# Fitting an antibody to a bacterial cupin domain-containing protein

The site on this bacterial cupin domain-containing protein mixes nonpolar side chains with histidines, carboxylates and exposed backbone, mostly in loops. An antibody Fv has to cover the greasy parts while compensating any polar group it takes out of water. All structures and effects described here are predictions, and none rests on a binding measurement.

Target sequence: METKFYPQREMIFTKHPVFDNVKAAMFITSKEANMACVCLIEIAPGSETPIHKHEEQADSVFVVQGHGETYVNGSWQPIEPGDYLYIPVQGEHGTRNTGTEPLRLFVHHSPPLV

Starting Fv: VH: QVQLQESGPGLVKPSETLSLTCTVSGFSLKSSWLHWVRQAPGKGLEWLGVIFYRGKKKYNTPFTSRLTISVDTSKNQFSLKLSSVTAADTAVYYCAYEADFVLKHWGQGTLVTVSS VL: EIVLTQSPDFQSVTPKEKVTITCRASQSVEIMLHWYQQKPDQSPKLLIKHAYQLHSGIPSRFSGSGSGTDFTLTINSLEAEDAATYYCQQRGNQRITFGQGTKLEIK

Folding the sequences together gives this model.
């Protein structure tokens, strides 16, 4: 596989297939790589990724932009740009946008979710 | 180990309400994405709807007026009610658990016959 | 609504043949397309998830390909136990639809 480069101006956000009012920009999927999938997730103001979990993937999540709360270890915690979460396999998680601008997360799943 | 088991009456009269329960174990209902899918004899799979965290739901469009999906966390159960049934509602009904955006775990199914 | 059309509806097959089943979506579902196998009187069994990913415990003779609107399930060297009905399923419009099914029977 060759190095993939995604300039910001060339990023394409599409509707998330599962979560309402959430968009995703997919960088790497299992089509390109077998170790991880990588994307940006954008949650509209007042919206959320509902609480869920993954049976096979660990999540690495970095807050790029915006403000909100994340559900970790049974409670909601505030998040802001620069915050990082590691969610182990079977970890319950969800994120909600409590701010007025898009909440943008950099997300890495290992092994690939998609 | 995720386990799902459908239960309910096997026979329902036309115009009545079909009522089924899925008893679950091996996962928390609070984080679960739980679907109902049916299959008429000799026919394909038909998605009915999903319930997920905090009682949020989506129903397949043809069923929105007749279908109710609900959760009872105290009993580790989720339920399907389908009103005003006809012979066309005769099917095997499956409950299924969505993980990783795919229906990974299925119950064994229960046949419901609508007959006068 | 996203409609999935499978081809063929039915195929009589010989063991050791390579078998190809197609699924066409009426709109792009990107890679949110899954394949299930169903044997008589059994629940559907997940084979391929997200167009390409072989599910755990599924024999390597099964593979999936495609993206967008055109998808393929391939059985490379069919075995008798593969006689079943195969369904594609999409998750790309925040809802679920299934293809109509493809039934494979041994000659």
């Amino acid at each position: 596989m060759e190095t993939k480069f995604y300039p910001q101006r060339e990023m394409i956000f599409t509707k998330h297939p599962v979560f309402d009012n959430v968009k995703a920009a997919m960088f790497i999927t299992s089509k390109e790589a077998n170790m991880a999938c990588v994307c940006l997730i954008e949650i509209a103001p007042g919206s959320e990724t509902p609480i869920h979990k993954h049976e096979e993937q660990a999540d690495s999540v970095f807050v790029v932009q915006g403000h909100g709360e994340t559900y970790v270890n049974g409670s909601w915690q505030p998040i802001e740009p620069g915050d990082y979460l590691y969610i182990p396999v079977q970890g319950e998680h969800g994120t909600r946008n409590t701010g007025t601008e898009p909440l943008r997360l950099f997300v890495h799943h290992s092994p690939p979710l998609v | 180990q995720v386990q799902l088991q459908e239960s309910g009456p096997g026979l329902v009269k036309p115009s009545e309400t079909l009522s089924l329960t899925c008893t679950v174990s091996g996962f928390s209902l609070k984080s679960s994405w739980l679907h109902w899918v049916r299959q008429a004899p000799g026919k394909g799979l038909e998605w009915l709807g999903v319930i997920f965290y905090r009682g949020k739901k989506k129903y397949n469009t043809p069923f929105t007026s007749r279908l109710t999906i609900s959760v009872d966390t105290s009993k580790n159960q989720f339920s399907l009610k389908l009103s005003s049934v006809t012979a066309a509602d005769t099917a095997v009904y499956y409950c299924a658990y969505e993980a990783d955006f795919v229906l990974k775990h299925w119950g064994q199914g229960t046949l419901v016959t609508v007959s006068s | 609504e996203i409609v999935l059309t499978q081809s063929p509806d039915f195929q009589s097959v010989t063991p050791k043949e390579k078998v190809t089943i197609t699924c066409r979506a009426s709109q792009s579902v990107e890679i949110m397309l899954h394949w299930y196998q169903q044997k008589p009187d059994q629940s559907p069994k997940l084979l391929i998830k997200h167009a390409y990913q072989l599910h755990s415990g599924i024999p390597s003779r099964f593979s999936g390909s495609g993206s967008g609107t055109d998808f393929t399930l391939t059985i490379n060297s069919l075995e008798a136990e593969d006689a079943a009905t195969y369904y594609c399923q999409q998750r790309g419009n925040q809802r679920i639809t299934f293809g109509q099914g493809t039934k494979l029977e041994i000659k």

Antibody residues are marked heavy or light, and numbering runs sequentially along each chain. Each mutant is made from and compared with the working design, meaning the best one so far.

## 1. Heavy Ser28 to Arg

Heavy Ser28, in CDR-H1, only grazes target Glu92. With Arg, predicted binding is improved, and this becomes the working design.

The arginine has no consistent partner in this model, so its own contacts do not explain the gain. Elsewhere, heavy Tyr53 reaches target Phe19 and the Asp20 backbone, and heavy Arg54 pairs with target Glu48. Extra positive charge may suit this acidic site.

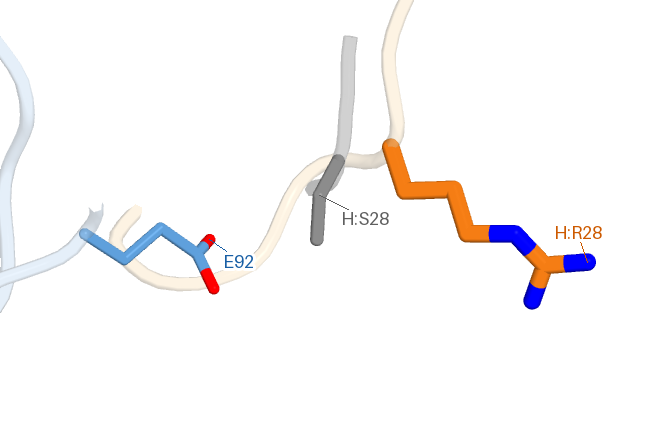
Heavy Ser28 (gray) to Arg (orange), with target Glu92 (blue). Only one of the repeated predictions is pictured each time, with dashes for its possible hydrogen bonds; the discussion ignores those that don't recur across predictions.

## 2. Light Tyr52 to Asn

Light Tyr52, in CDR-L2, lies against target Lys31. Asn brings a large predicted loss, so Tyr stays.

The shorter amide merely brushes target Ser30 and Lys31. It probably cannot replace the broad surface that a ring offers the lysine's hydrocarbon stem.

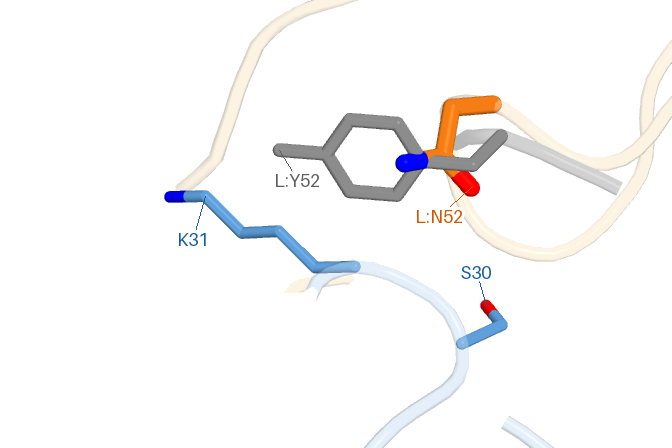
Light Tyr52 to Asn, beside target Ser30 and Lys31.

## 3. Heavy Tyr53 to Phe and heavy Arg54 to Tyr

In CDR-H2, heavy Tyr53 touches target Val18, Phe19 and Pro50 and hydrogen-bonds to the Asp20 backbone, while heavy Arg54 forms a salt bridge with target Glu48. The pair of substitutions is predicted to be strongly deleterious and is dropped.

Heavy Phe53 makes no lasting contact, and heavy Tyr54 rests on target Pro50. Losing the hydroxyl, the charge or both could be responsible.

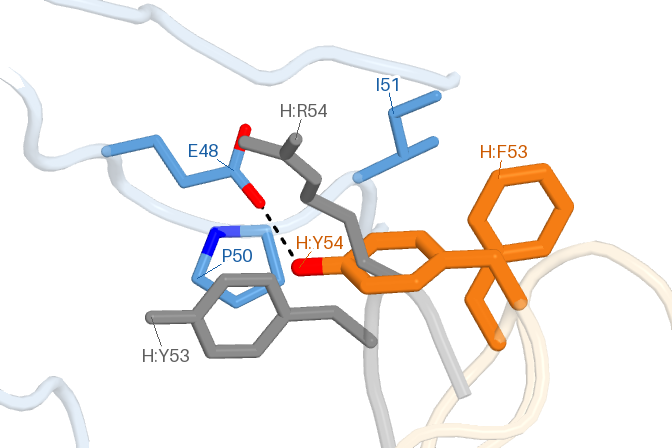
Heavy Tyr53 to Phe and Arg54 to Tyr near target Glu48, Pro50 and Ile51, with the old binder overlaid on the new pose.

## 4. Heavy Phe52 to Leu, heavy Lys56 to Ser and light Tyr52 to Arg

In CDR-H2, heavy Phe52 touches target Val18 and heavy Lys56 pairs with target Asp20. Light Tyr52 covers target Lys31. Predicted binding is reduced, and the working design stands.

Heavy Leu52 meets target Pro50, heavy Ser56 finds no stable partner, and light Arg52 still lies on target Lys31. The missing salt bridge and the new neighboring positive charges are both plausible costs.

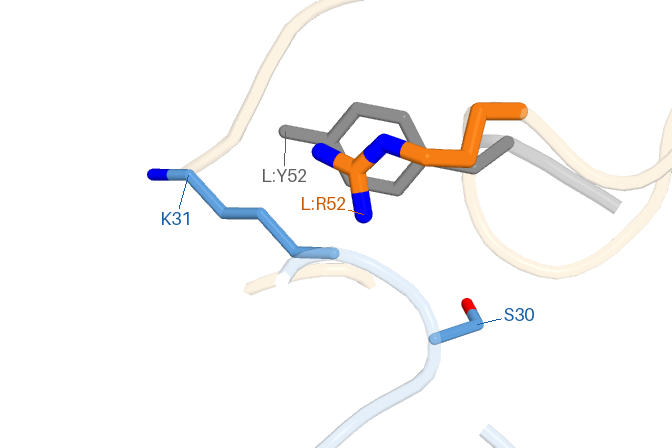
Light Tyr52 to Arg, with target Ser30 and Lys31.

## 5. Heavy Asp100 to His

Heavy Asp100, in CDR-H3, hydrogen-bonds to target His54 and touches Leu113. The predicted loss with His is large, and Asp is retained.

The mutant cannot be placed reliably on the target, so its contacts are unknown. A bulkier, mostly neutral ring may be a poor substitute for a compact carboxylate.

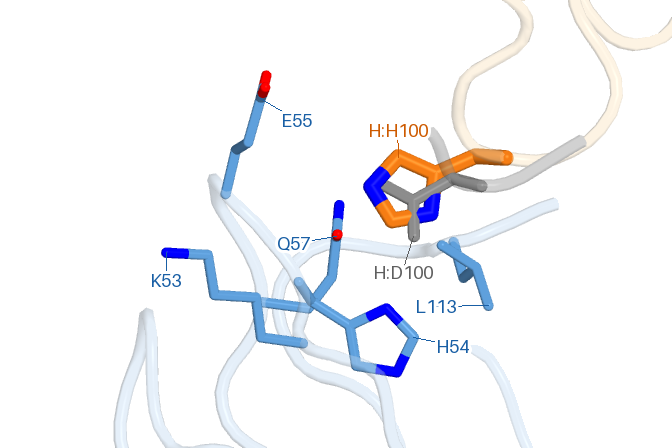
Heavy Asp100 to His, with target His54, Glu55 and Leu113.

## 6. Heavy Ser31 to Tyr, heavy Glu98 to Met and light Met32 to Tyr

Heavy Ser31 (CDR-H1) hydrogen-bonds to the target Ile51 backbone, heavy Glu98 (CDR-H3) has no regular target partner, and light Met32 (CDR-L1) skims target Pro17. Together the substitutions give a predicted gain, and all are carried forward.

Heavy Tyr31 lies against target Ile51 and Glu92, heavy Met98 grazes target Val18, and light Tyr32 spans target Pro17 and Val114. Fuller packing and less negative charge may both help, but no single substitution can take the credit.

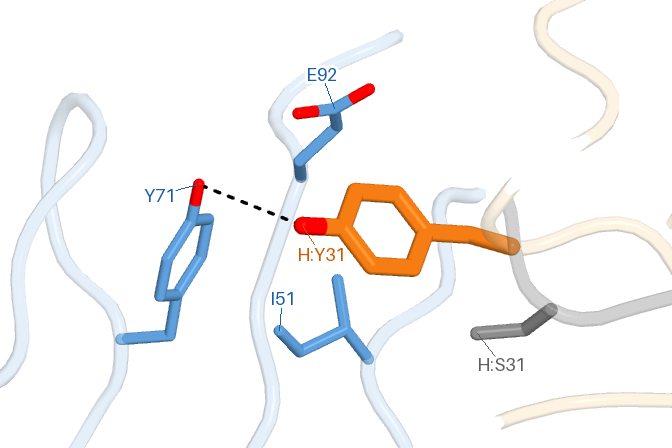
Heavy Ser31 to Tyr, near target Ile51, Tyr71 and Glu92.

## 7. Heavy His105 to Tyr

Heavy His105, in CDR-H3, sits against target Glu55 and hydrogen-bonds to it. Tyr is predicted to be neutral, so the working design keeps His.

Tyrosine makes the same contacts, suggesting that either ring can present a suitable donor to this carboxylate.

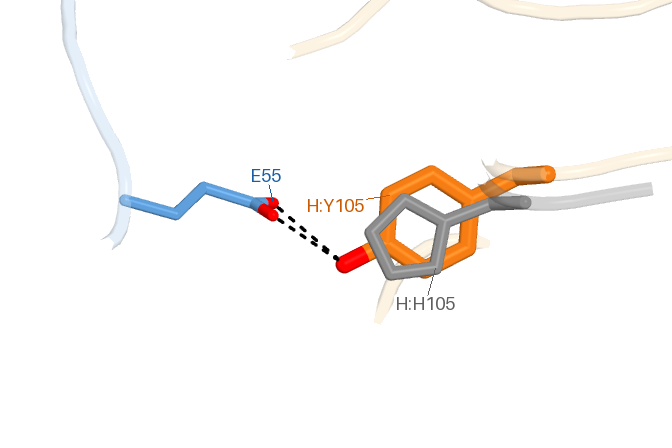
Heavy His105 to Tyr, beside target Glu55.

## 8. Light Tyr32 to Arg

Light Tyr32 bridges target Pro17 and Val114. Arg reduces predicted binding and is not kept.

The arginine still reaches target Pro17 but loses Val114. These nonpolar residues probably suit an aromatic face better than a flexible, charged chain.

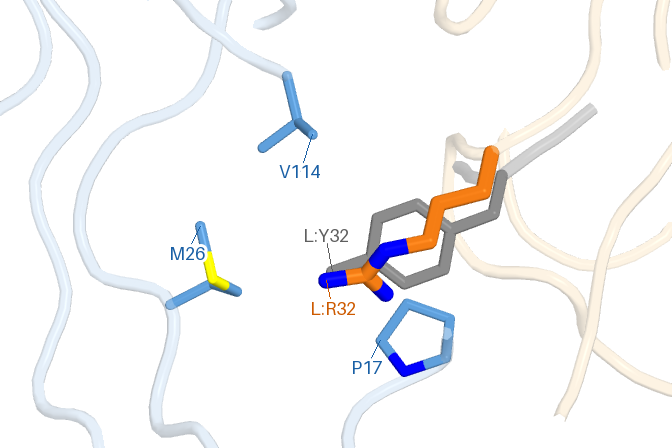
Light Tyr32 to Arg, with target Pro17, Met26 and Val114.

## 9. Heavy Tyr31 to Thr and heavy Phe52 to Tyr

Heavy Tyr31 contacts target Ile51 and Glu92, while heavy Phe52 now has no persistent contact. The combination is predicted to be beneficial and becomes the working design.

Heavy Thr31 touches target Pro50 and hydrogen-bonds to the Ile51 backbone. Heavy Tyr52 rests against target Asp20 and hydrogen-bonds to it. Each seems to put a hydroxyl where the target can use it, though their contributions cannot be separated.

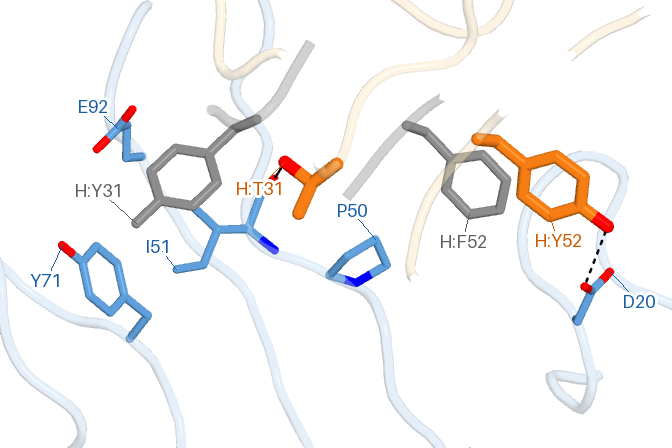
Heavy Tyr31 to Thr and Phe52 to Tyr, with target Asp20, Pro50, Ile51 and Glu92.

## 10. Heavy Trp33 to Leu

Heavy Trp33, in CDR-H1, covers target Val18, Phe19 and Pro50. Predicted binding is sharply reduced with Leu, so Trp remains.

Leucine gives up that patch and only just reaches target His52. Being hydrophobic is apparently not enough here without the breadth of the indole.

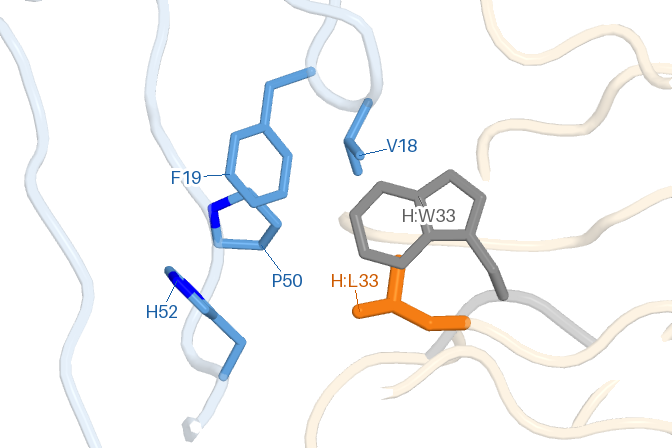
Heavy Trp33 to Leu, with target Val18, Phe19, Pro50 and His52.

## 11. Heavy Asp100 to Ala, light Tyr32 to Asn and light Tyr52 to Trp

Heavy Asp100 now hydrogen-bonds to target His54 and the Glu55 backbone. Light Tyr32 covers target Pro17 and Val114, and light Tyr52 meets target Lys31. A large predicted loss rules this mutant out.

Heavy Ala100 merely brushes target Leu113, and light Asn32 keeps only target Pro17. Light Trp52 holds target Lys31 and adds a hydrogen bond to Ser30. That addition likely cannot offset the bonds and packing lost at the other positions.

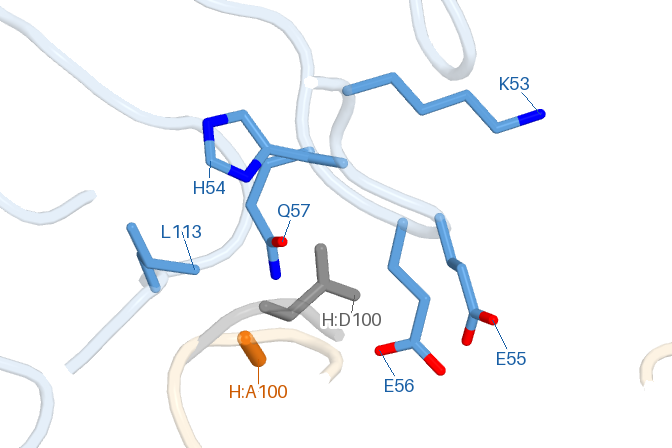
Heavy Asp100 to Ala, near target His54, Glu55, Glu56 and Leu113.

## 12. Heavy Phe101 to Gly and light Glu30 to Ser

Heavy Phe101, in CDR-H3, nestles among target His16, Val18, Phe19, His54 and Leu113. Light Glu30, in CDR-L1, skims target Thr14. The mutant is predicted to be strongly deleterious and is set aside.

Heavy Gly101 hardly reaches target Val18, and light Ser30 has no stable contact. The emptied pocket is the likelier cause, perhaps along with a looser loop, although the light substitution may contribute.

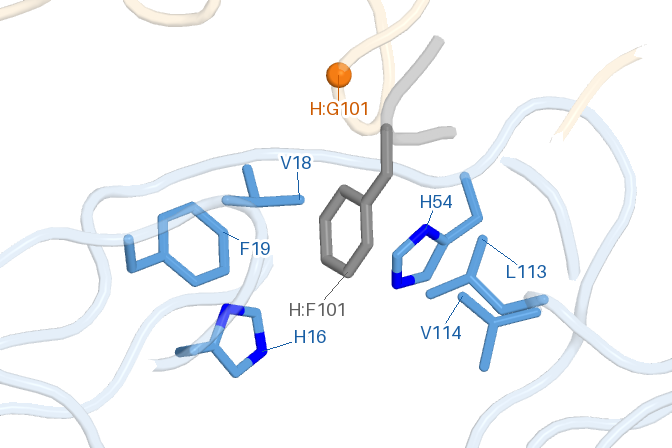
Heavy Phe101 to Gly, among target His16, Val18, Phe19, His54 and Leu113.

## 13. Heavy Arg28 to Ser and light Tyr32 to Phe

In the working design, heavy Arg28 now touches target Ile51 and forms a salt bridge with Glu92. Light Tyr32 lies on target Pro17 and Val114. The result is a predicted loss, and neither substitution is kept.

Heavy Ser28 offers target Glu92 only a hydrogen bond, while light Phe32 preserves the ring's contacts. Together with mutant 1, this points toward the missing arginine, without excluding a role for the tyrosine hydroxyl.

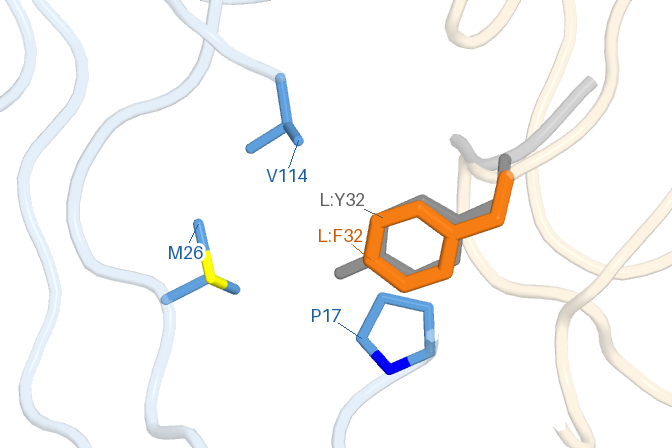
Light Tyr32 to Phe, with target Pro17, Met26 and Val114.

## 14. Heavy Tyr52 to Asn, heavy Tyr53 to His and heavy Asp100 to Gln

Heavy Tyr52 hydrogen-bonds to target Asp20, and heavy Tyr53 bonds to that residue's backbone while touching target Glu48 and Pro50. Heavy Asp100 engages target His54 and Glu55. Predicted binding is greatly reduced, leaving the working design in place.

Heavy Asn52 loses steady contact, heavy His53 grazes target Ile51, and heavy Gln100 hydrogen-bonds to target Glu56 and Gln57 instead. Gln removes a negative charge near the target's glutamates, but this apparently fails to repay the lost contacts.

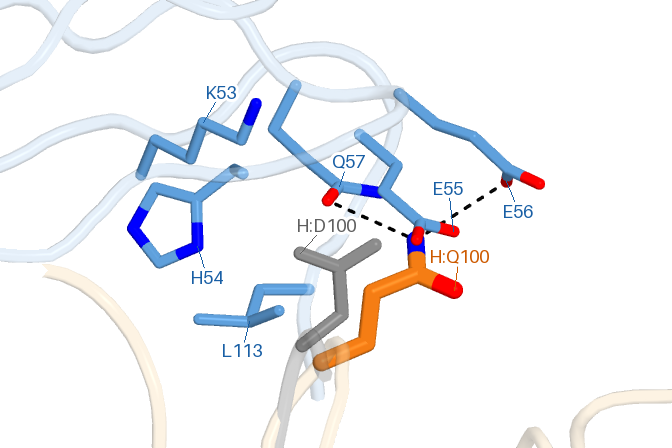
Heavy Asp100 to Gln, with target His54, Glu55, Glu56 and Gln57.

## 15. Heavy Phe101 to Val, light Tyr52 to His and light Gln53 to Leu

Heavy Phe101 fills its pocket around target Val18 and Phe19, and light Tyr52 covers target Lys31. Light Gln53, in CDR-L2, hydrogen-bonds to target Ser30 and the Pro112 and Leu113 backbone. This mutant shows a large predicted loss and is discarded.

Heavy Val101 reaches only target Val18. Light His52 still touches target Lys31, and light Leu53 meets target Ser30 without hydrogen bonds. An underfilled pocket and the lost polar contacts probably share the blame.

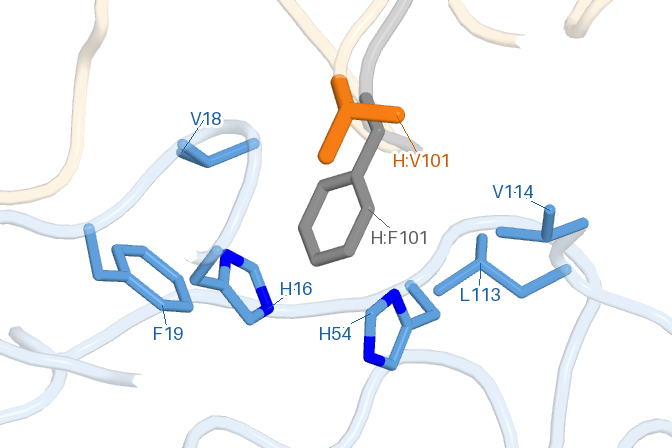
Heavy Phe101 to Val, among target His16, Val18, Phe19, His54 and Leu113.

## What the predictions favor

The best design overall is mutant 9, with a confidently modelled interface and greatly improved predicted binding over the start. It carries heavy Ser28 to Arg, Ser31 to Thr, Phe52 to Tyr and Glu98 to Met, plus light Met32 to Tyr.

Final Fv: VH: QVQLQESGPGLVKPSETLSLTCTVSGFRLKTSWLHWVRQAPGKGLEWLGVIYYRGKKKYNTPFTSRLTISVDTSKNQFSLKLSSVTAADTAVYYCAYMADFVLKHWGQGTLVTVSS VL: EIVLTQSPDFQSVTPKEKVTITCRASQSVEIYLHWYQQKPDQSPKLLIKHAYQLHSGIPSRFSGSGSGTDFTLTINSLEAEDAATYYCQQRGNQRITFGQGTKLEIK

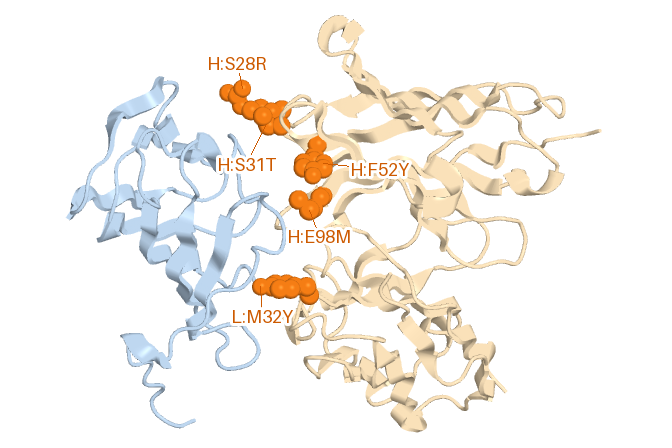
The final complex, with the target pale blue, the binder pale orange and side chains that differ from the start as orange spheres.

The predictions favor broad aromatic side chains over the target's nonpolar surfaces. Single substitutions support heavy Trp33 on target Val18, Phe19 and Pro50, light Tyr32 across target Pro17 and Val114, and light Tyr52 along target Lys31. Heavy Phe101 also looks central, though it is changed only in combinations.

Around these, the models prefer partners for the target's acids and backbone. Heavy Arg28 faces target Glu92, heavy Arg54 faces target Glu48, and heavy Tyr52, Tyr53 and Lys56 surround target Asp20. Heavy Thr31 and light Gln53 bond to backbone groups. Apart from heavy Arg28, this evidence comes from combined substitutions. Heavy position 105 accepts His or Tyr.

The changes to avoid, by these predictions, are shrinking the aromatics, stripping out hydrogen-bonding groups and judging by charge alone. Heavy Asp100 sits beside target Glu55 and Glu56, yet every mutant replacing it shows a large predicted loss, probably because its short carboxylate fits target His54 and the adjacent backbone.